The target is the KEOPS complex Pcc1-like subunit from the TACK group.

Target sequence: MGDLKSKCSATIKLEFSSSRYAKIFFDALKPETESPATPRSNVRISQIDSLLILSFEASDTTALRASLNSYLSWLHLLNDIQSLLDASNQKNTAIKD

Starting antibody Fv, numbered sequentially along its heavy (H:) and light (L:) chains: VH: EVQLVQSGAEVKKPGASVKVSCKASGYTSSFSLIHWVRQAPGQGLEWIGYIFLFLGITTYARKFQGRVTMTADTSTSTVYMELSSLRSEDTAVYYCARNNRGSPYTMAYWGQGTLVTVSS VL: DVQVTQSPSSLSASVGDRVTITCRSSQSVEYFGVLNFFSWYLHKPGKAPQLLIYEASNRASGVPDRFSGSGSGTDFTLTISSLQPEDFATYYCQQVRGLPLTFGQGTKVEIK

All structures and binding effects described here are computer predictions, not measurements.

The first design puts leucine in place of H:Phe31, a CDR-H1 residue that rests against the target's Ala28, Leu29 and Trp74 (target residues carry no prefix). It seems from the prediction that this variant binds more strongly than the starting antibody, so it becomes the running best. The leucine keeps Ala28 and Trp74 and trades Leu29 for Glu32, while H:Phe54 gains Asp27. A smaller hydrophobic side chain may fit more easily against these helical residues.

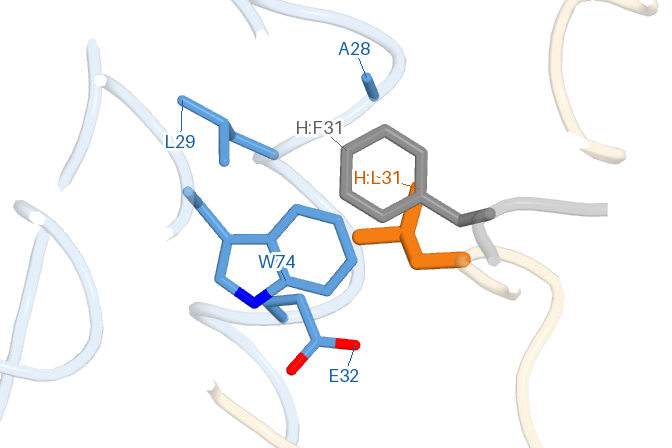
Leucine (orange) in place of H:Phe31 (gray), with target Ala28, Leu29, Glu32 and Trp74 in blue. The close-ups each come from a single predicted structure, whose polar contacts are dashed; the text goes by what most predictions agree on, which may be fewer bonds.

Next comes threonine in place of L:Val96, which grazes His76 from CDR-L3. Per the model, this change probably does not alter affinity, and it is not kept. Threonine is similar in shape and just as marginal a contact, so its hydroxyl likely has little to act on.

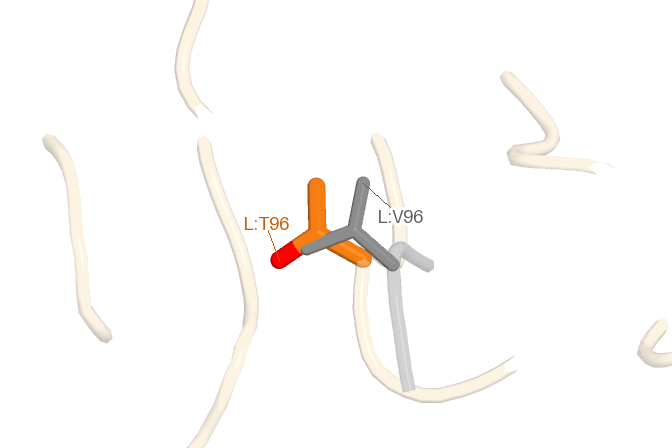
Threonine in place of L:Val96, with no target residue near enough to draw.

Isoleucine goes in place of L:Leu35, a CDR-L1 residue lying against Asn69 and Leu72. The change is predicted to leave the binder no more or less sticky toward the target, and leucine stays. Isoleucine meets the same residues, suggesting that the position of the side chain's branch matters little.

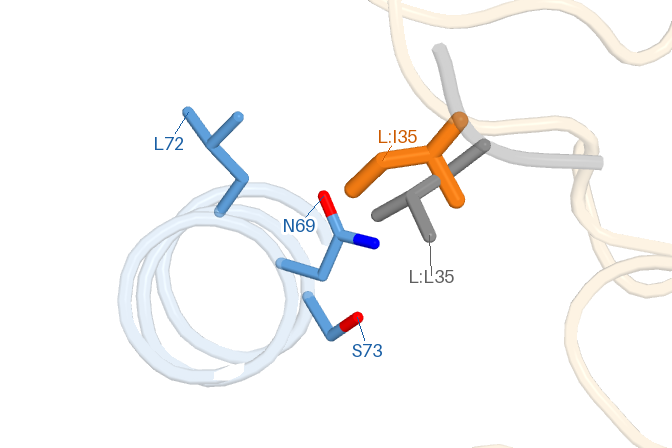
Isoleucine in place of L:Leu35, beside target Asn69, Leu72 and Ser73.

Another design sets tryptophan in place of L:Leu35, at the same contact with Asn69 and Leu72. This variant is expected to associate less readily than the running best and is dropped. Tryptophan keeps both neighbours and adds a hydrogen bond to Asn69, so the contacts do not explain the loss. Its large double ring may be awkward to accommodate.

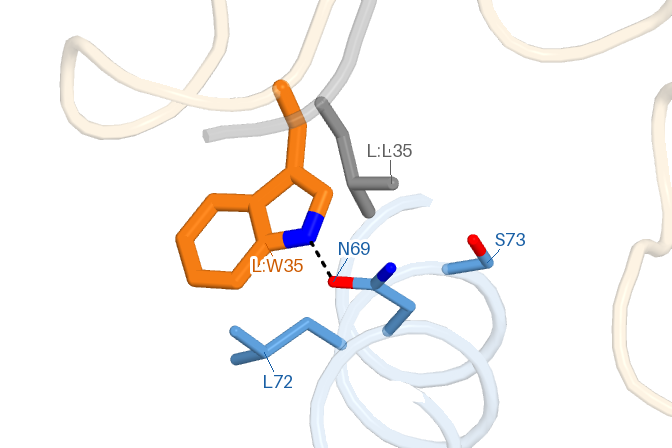
Tryptophan in place of L:Leu35, beside target Asn69, Leu72 and Ser73.

Three changes arrive together: methionine in place of H:Phe54, isoleucine in place of H:Tyr105 and arginine in place of L:Leu35. The phenylalanine touches Asp27 and Ala28, the tyrosine covers His76 and Leu77 and hydrogen-bonds to Asp80, and the leucine meets Asn69 and Leu72. In the computation, the variant seems to bind far less strongly than the running best, which stands. The model cannot place it reliably on the target. Disturbing three loops at once may remove too much support, but no single change can be blamed.

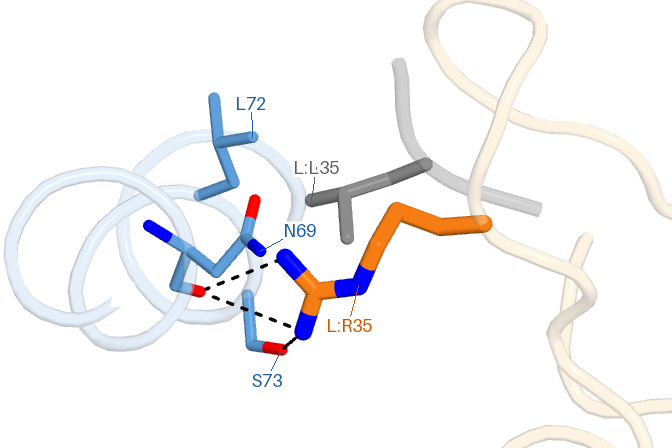
Arginine in place of L:Leu35, with target Asn69, Leu72 and Ser73.

In CDR-H1, glycine goes in place of H:Ser29, which only brushes Glu32. According to the model, affinity is probably unaltered, and serine is retained. Glycine makes no lasting contact, so the serine's light touch appears to contribute little.

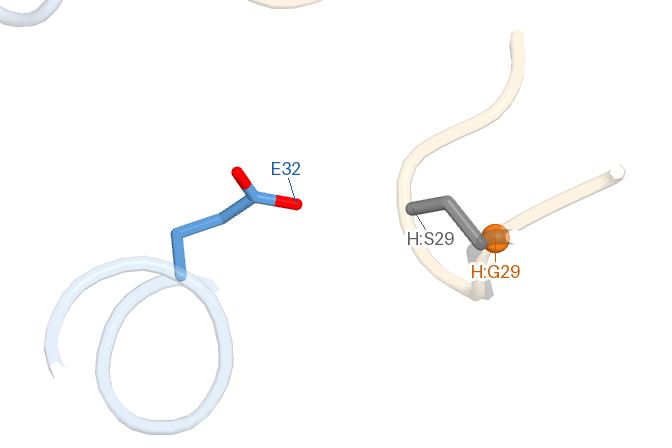
Glycine in place of H:Ser29, near target Glu32.

The next design has phenylalanine in place of H:Leu33, valine in place of H:Tyr50 and leucine in place of H:Pro104. All three original residues touch Leu77; H:Leu33 also meets Trp74, and H:Pro104 meets Ser73 and Trp74. Together the changes render the modelled binder less sticky, and none is kept. H:Phe33 loses Trp74, H:Val50 loses steady contact altogether and H:Leu104 loses Ser73. Among other shifts, H:Phe52 leaves Trp74 and H:Leu55 gains Ile81. The fit around Trp74 and Leu77 probably suffers, though each change's share is unknown.

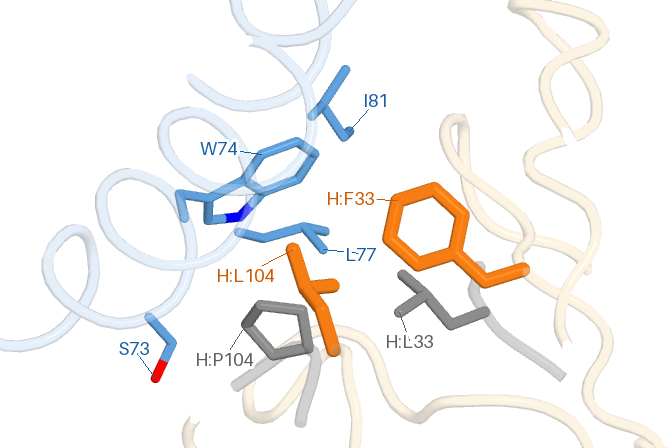
Leucine in place of H:Pro104 and phenylalanine in place of H:Leu33, with target Ser73, Trp74, Leu77 and Ile81.

Phenylalanine in place of H:Leu33 now comes with threonine in place of L:Glu55 and asparagine in place of L:Leu99. In the running best, H:Leu33 touches Trp74 and Leu77, L:Glu55 hydrogen-bonds to Ser73, and L:Leu99 lies against Asp80. The variant is predicted to associate far less readily and is discarded. No dependable bound structure emerges, so contacts cannot explain the result. This combination and the previous one share H:Phe33, which makes it suspect without isolating its effect.

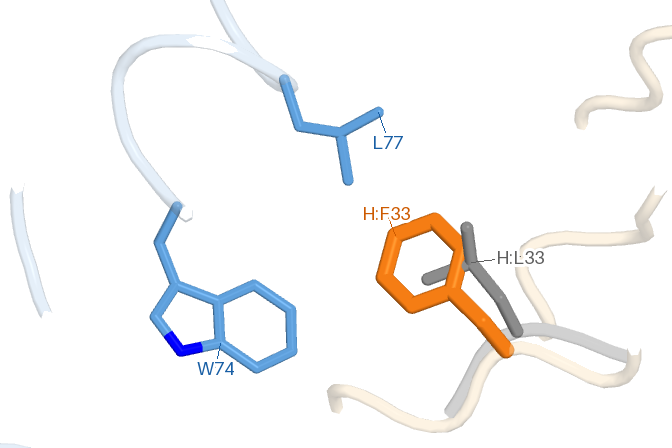
Phenylalanine in place of H:Leu33, with target Trp74 and Leu77.

Isoleucine in place of H:Tyr105 is then tried alone, removing the CDR-H3 ring that covers His76 and Leu77 and bonds to Asp80. It seems that this variant has weaker predicted binding than the running best, so tyrosine stays. Isoleucine only skims Leu77. Nearby, H:Leu33 loses Trp74, H:Phe52 loses Leu77 and L:Leu99 loses Asp80, although H:Ile57 and L:Arg97 gain some packing. A short, branched side chain probably cannot cover the helix as the ring does.

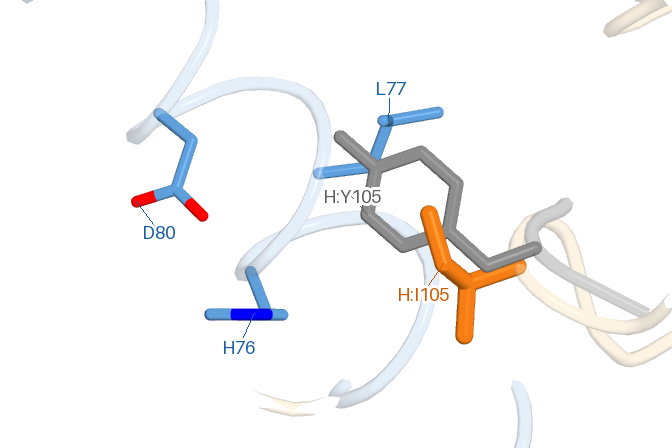
Isoleucine in place of H:Tyr105, with target His76, Leu77 and Asp80.

In CDR-H2, asparagine goes in place of H:Tyr50, which leans on Leu77. Per the model, this probably leaves affinity where it is, and the running best is unchanged. Asparagine has no stable contact with the target. The tyrosine may be dispensable because other heavy-chain residues also surround Leu77.

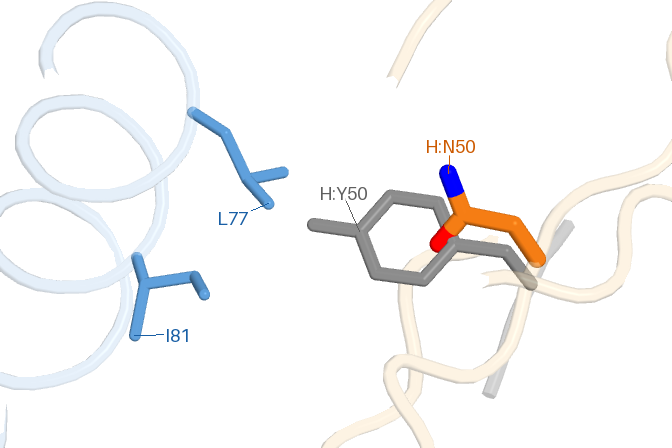
Asparagine in place of H:Tyr50, with target Leu77 and Ile81.

Another design combines leucine in place of H:Phe54, lysine in place of H:Tyr105 and isoleucine in place of L:Leu35. The old residues meet, respectively, Asp27 and Ala28; His76, Leu77 and Asp80; and Asn69 and Leu72. The combination is computed to make the binder less sticky and is set aside. H:Leu54 shifts to Ile24 and Phe25, while L:Ile35 keeps the same partners. H:Lys105 touches Leu77, hydrogen-bonds to His76 and forms a salt bridge with Asp80. Since L:Ile35 is neutral alone, the likely cost is losing one or both aromatic rings, which the new polar contacts do not repay.

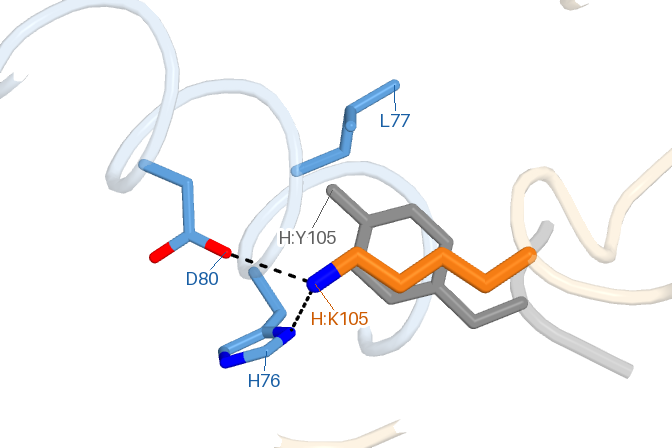
Lysine in place of H:Tyr105, with target His76, Leu77 and Asp80.

Leucine goes in place of H:Ile57, a CDR-H2 residue that sits against Ile81. The variant is expected to associate about as readily as the running best, and isoleucine remains. Leucine also meets Ile81, so either hydrophobic shape appears to serve.

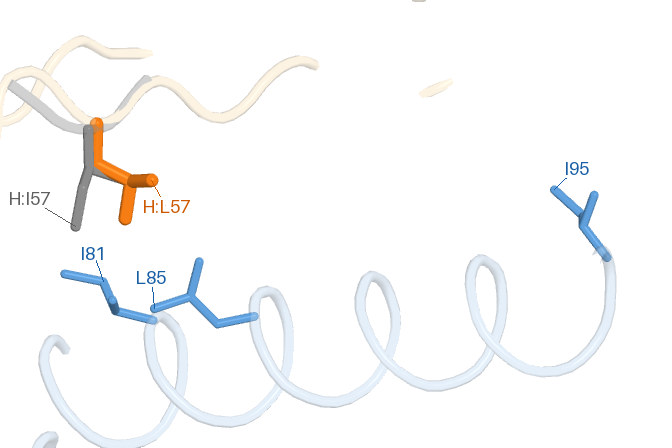
Leucine in place of H:Ile57, with target Ile81, Leu85 and Ile95.

Valine in place of L:Leu35 shortens the side chain facing Asn69 and Leu72. The modelled variant seems to bind about as strongly as the running best and is not adopted. Valine holds both contacts, and neighbouring L:Val34 picks up Leu72 and a backbone hydrogen bond to Arg65. Aliphatic residues of about this size look interchangeable here.

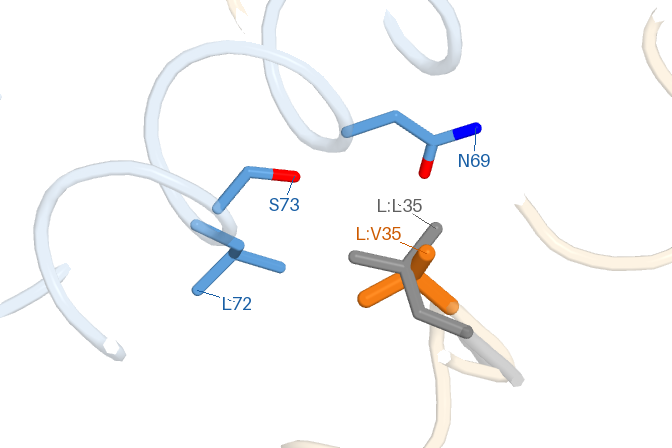
Valine in place of L:Leu35, beside target Asn69, Leu72 and Ser73.

Further along CDR-L1, arginine goes in place of L:Phe37, whose ring lies against Ser73 and His76. Per the model, this probably boosts affinity, and the design becomes the running best. Arginine stays against Ser73 and hydrogen-bonds to both Ser73 and His76. Meanwhile L:Glu55 loses its bond to Ser73 and L:Tyr31 leaves Leu72. A long hydrogen-bond donor likely suits this polar patch better than a nonpolar ring.

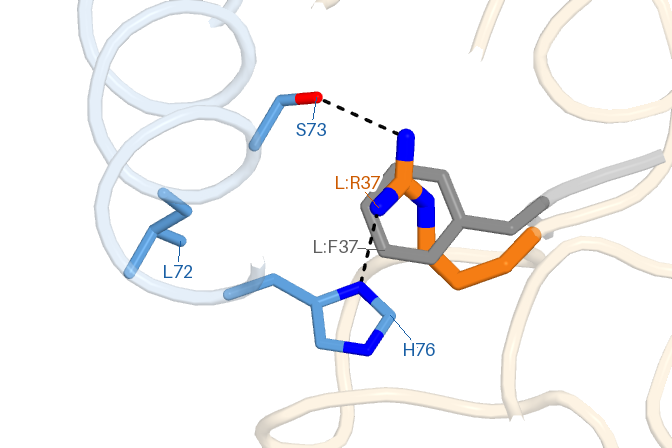
Arginine in place of L:Phe37, with target Leu72, Ser73 and His76.

On that background come valine in place of H:Ile57, phenylalanine in place of L:Gly33 and phenylalanine in place of L:Leu35. The isoleucine now only grazes Ile81 and Leu85, the glycine has no consistent partner, and the leucine touches Asn69 and Leu72. The changes are predicted to render the binder stickier, and all three pass into the running best.

H:Val57 settles against Ile81, L:Phe33 brushes Asn69 and Leu72, and L:Phe35 makes a backbone hydrogen bond to Asn69. Elsewhere, H:Ser30 bonds to the backbone of Ala28, H:Asn99 reaches Trp74, and H:Phe52 moves from Trp74 to Leu78, while H:Tyr105 gives up His76 and Asp80. The new rings touch little themselves, so the gain may come from a broader resettling of the interface. No single change can take the credit.

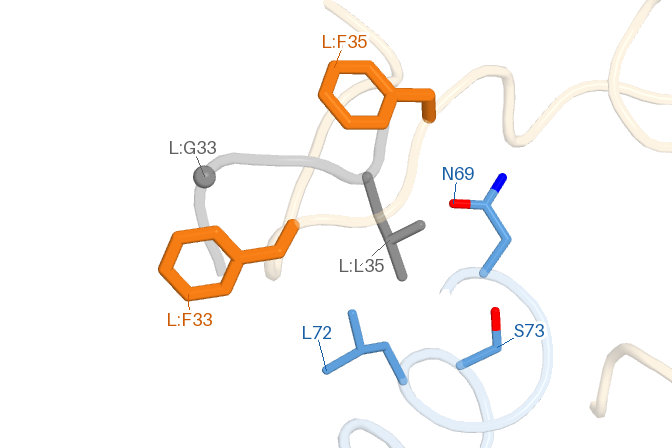
Phenylalanines in place of L:Leu35 and L:Gly33, with target Asn69, Leu72 and Ser73.

Leucine then goes in place of L:Arg37, which at this stage lies against His76 and hydrogen-bonds to it. This variant is computed to associate far less readily than the running best, so arginine stays. Leucine still touches His76, but its side chain cannot hydrogen-bond. The recently gained contacts of H:Ser30 and H:Asn99 also vanish, although H:Tyr105 recovers His76 and Asp80. With phenylalanine and leucine both trailing arginine, polar bonding is probably what this position rewards.

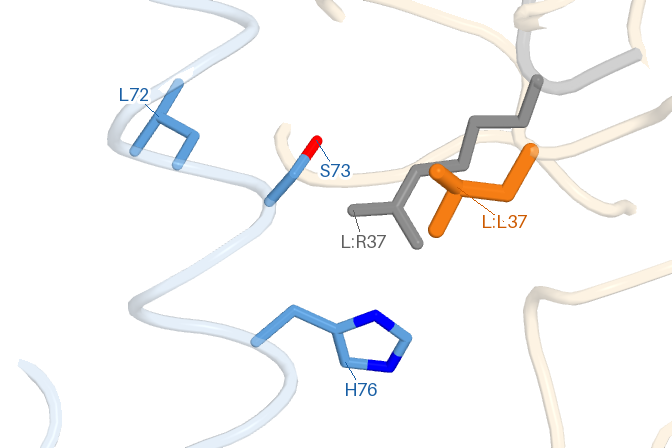
Leucine in place of L:Arg37, with target Leu72, Ser73 and His76.

In CDR-H2, serine goes in place of H:Phe52, which presses against Leu78 and Ile81. It seems from the prediction that the variant binds far less strongly than the running best, and it is dropped. Serine finds no steady partner, and across the interface L:Phe32 loses Leu75 and His76. A small polar residue likely leaves this hydrophobic patch uncovered and loosens the wider fit.

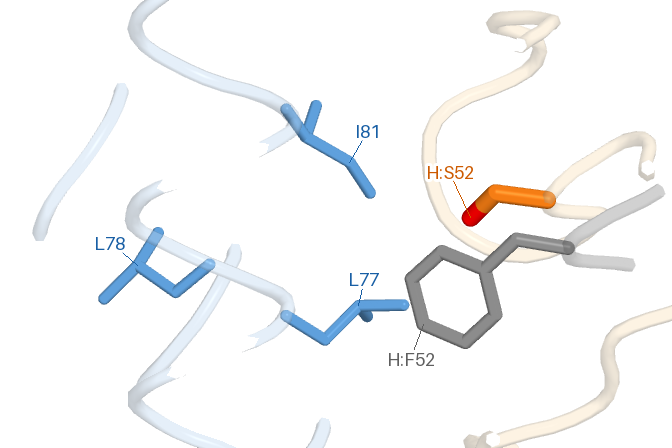
Serine in place of H:Phe52, with target Leu77, Leu78 and Ile81.

Phenylalanine goes in place of L:Val34, which touches Asn69 and Leu72 from CDR-L1. The model indicates that this probably lowers affinity, and valine is kept. Phenylalanine loses that packing and makes only a backbone hydrogen bond to Arg65. Heavy-chain contacts shift too, with H:Phe52 returning from Leu78 to Trp74 and H:Ser30 losing its bond to Ala28. The ring may be too large for the space valine fills.

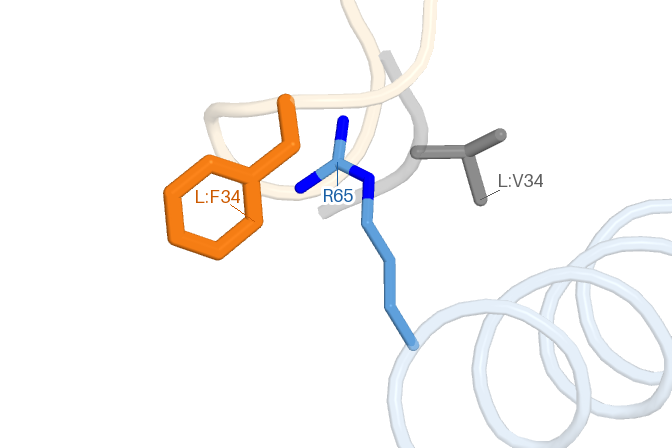
Phenylalanine in place of L:Val34, near target Arg65, with the old binder laid onto the new pose.

The best design overall carries H:Leu31, H:Val57, L:Phe33, L:Phe35 and L:Arg37. It is predicted to bind far better than the starting antibody, and its interface is modelled with confidence.

Its sequence: VH: EVQLVQSGAEVKKPGASVKVSCKASGYTSSLSLIHWVRQAPGQGLEWIGYIFLFLGVTTYARKFQGRVTMTADTSTSTVYMELSSLRSEDTAVYYCARNNRGSPYTMAYWGQGTLVTVSS VL: DVQVTQSPSSLSASVGDRVTITCRSSQSVEYFFVFNRFSWYLHKPGKAPQLLIYEASNRASGVPDRFSGSGSGTDFTLTISSLQPEDFATYYCQQVRGLPLTFGQGTKVEIK

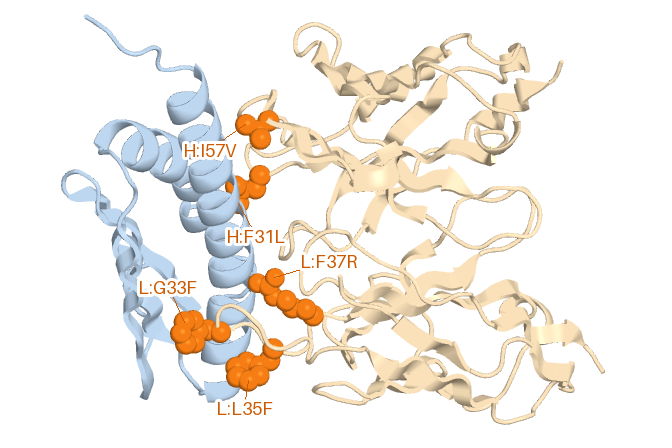
The whole final complex, with the target pale blue, the binder pale orange and the side chains that differ from the start as orange spheres.

The predictions favor a binder that covers the target's helical face with hydrophobic side chains and offers a hydrogen bond to His76. The clearest preferences are for arginine at L:37, facing His76, and a large hydrophobic ring at H:52, over Leu78 and Ile81. Leucine does better than phenylalanine at H:31, against Ala28 and Trp74, and tyrosine does better than isoleucine at H:105, against Leu77. A compact valine suits L:34, beside Asn69 and Leu72. H:Leu33 and H:Pro104 look worth preserving around Trp74 and Leu77, though that evidence comes only from combined changes. Likewise, H:Val57, L:Phe33 and L:Phe35 are supported only as a set.

The changes tried singly at H:29, H:50, H:57 and L:96 make little predicted difference, as do isoleucine and valine at L:35. The predictions argue against a nonpolar residue at L:37, a small polar one at H:52, phenylalanine at L:34 and tryptophan at L:35. They also caution against judging a design by added hydrogen bonds or salt bridges, which appear in weaker variants as well as stronger ones.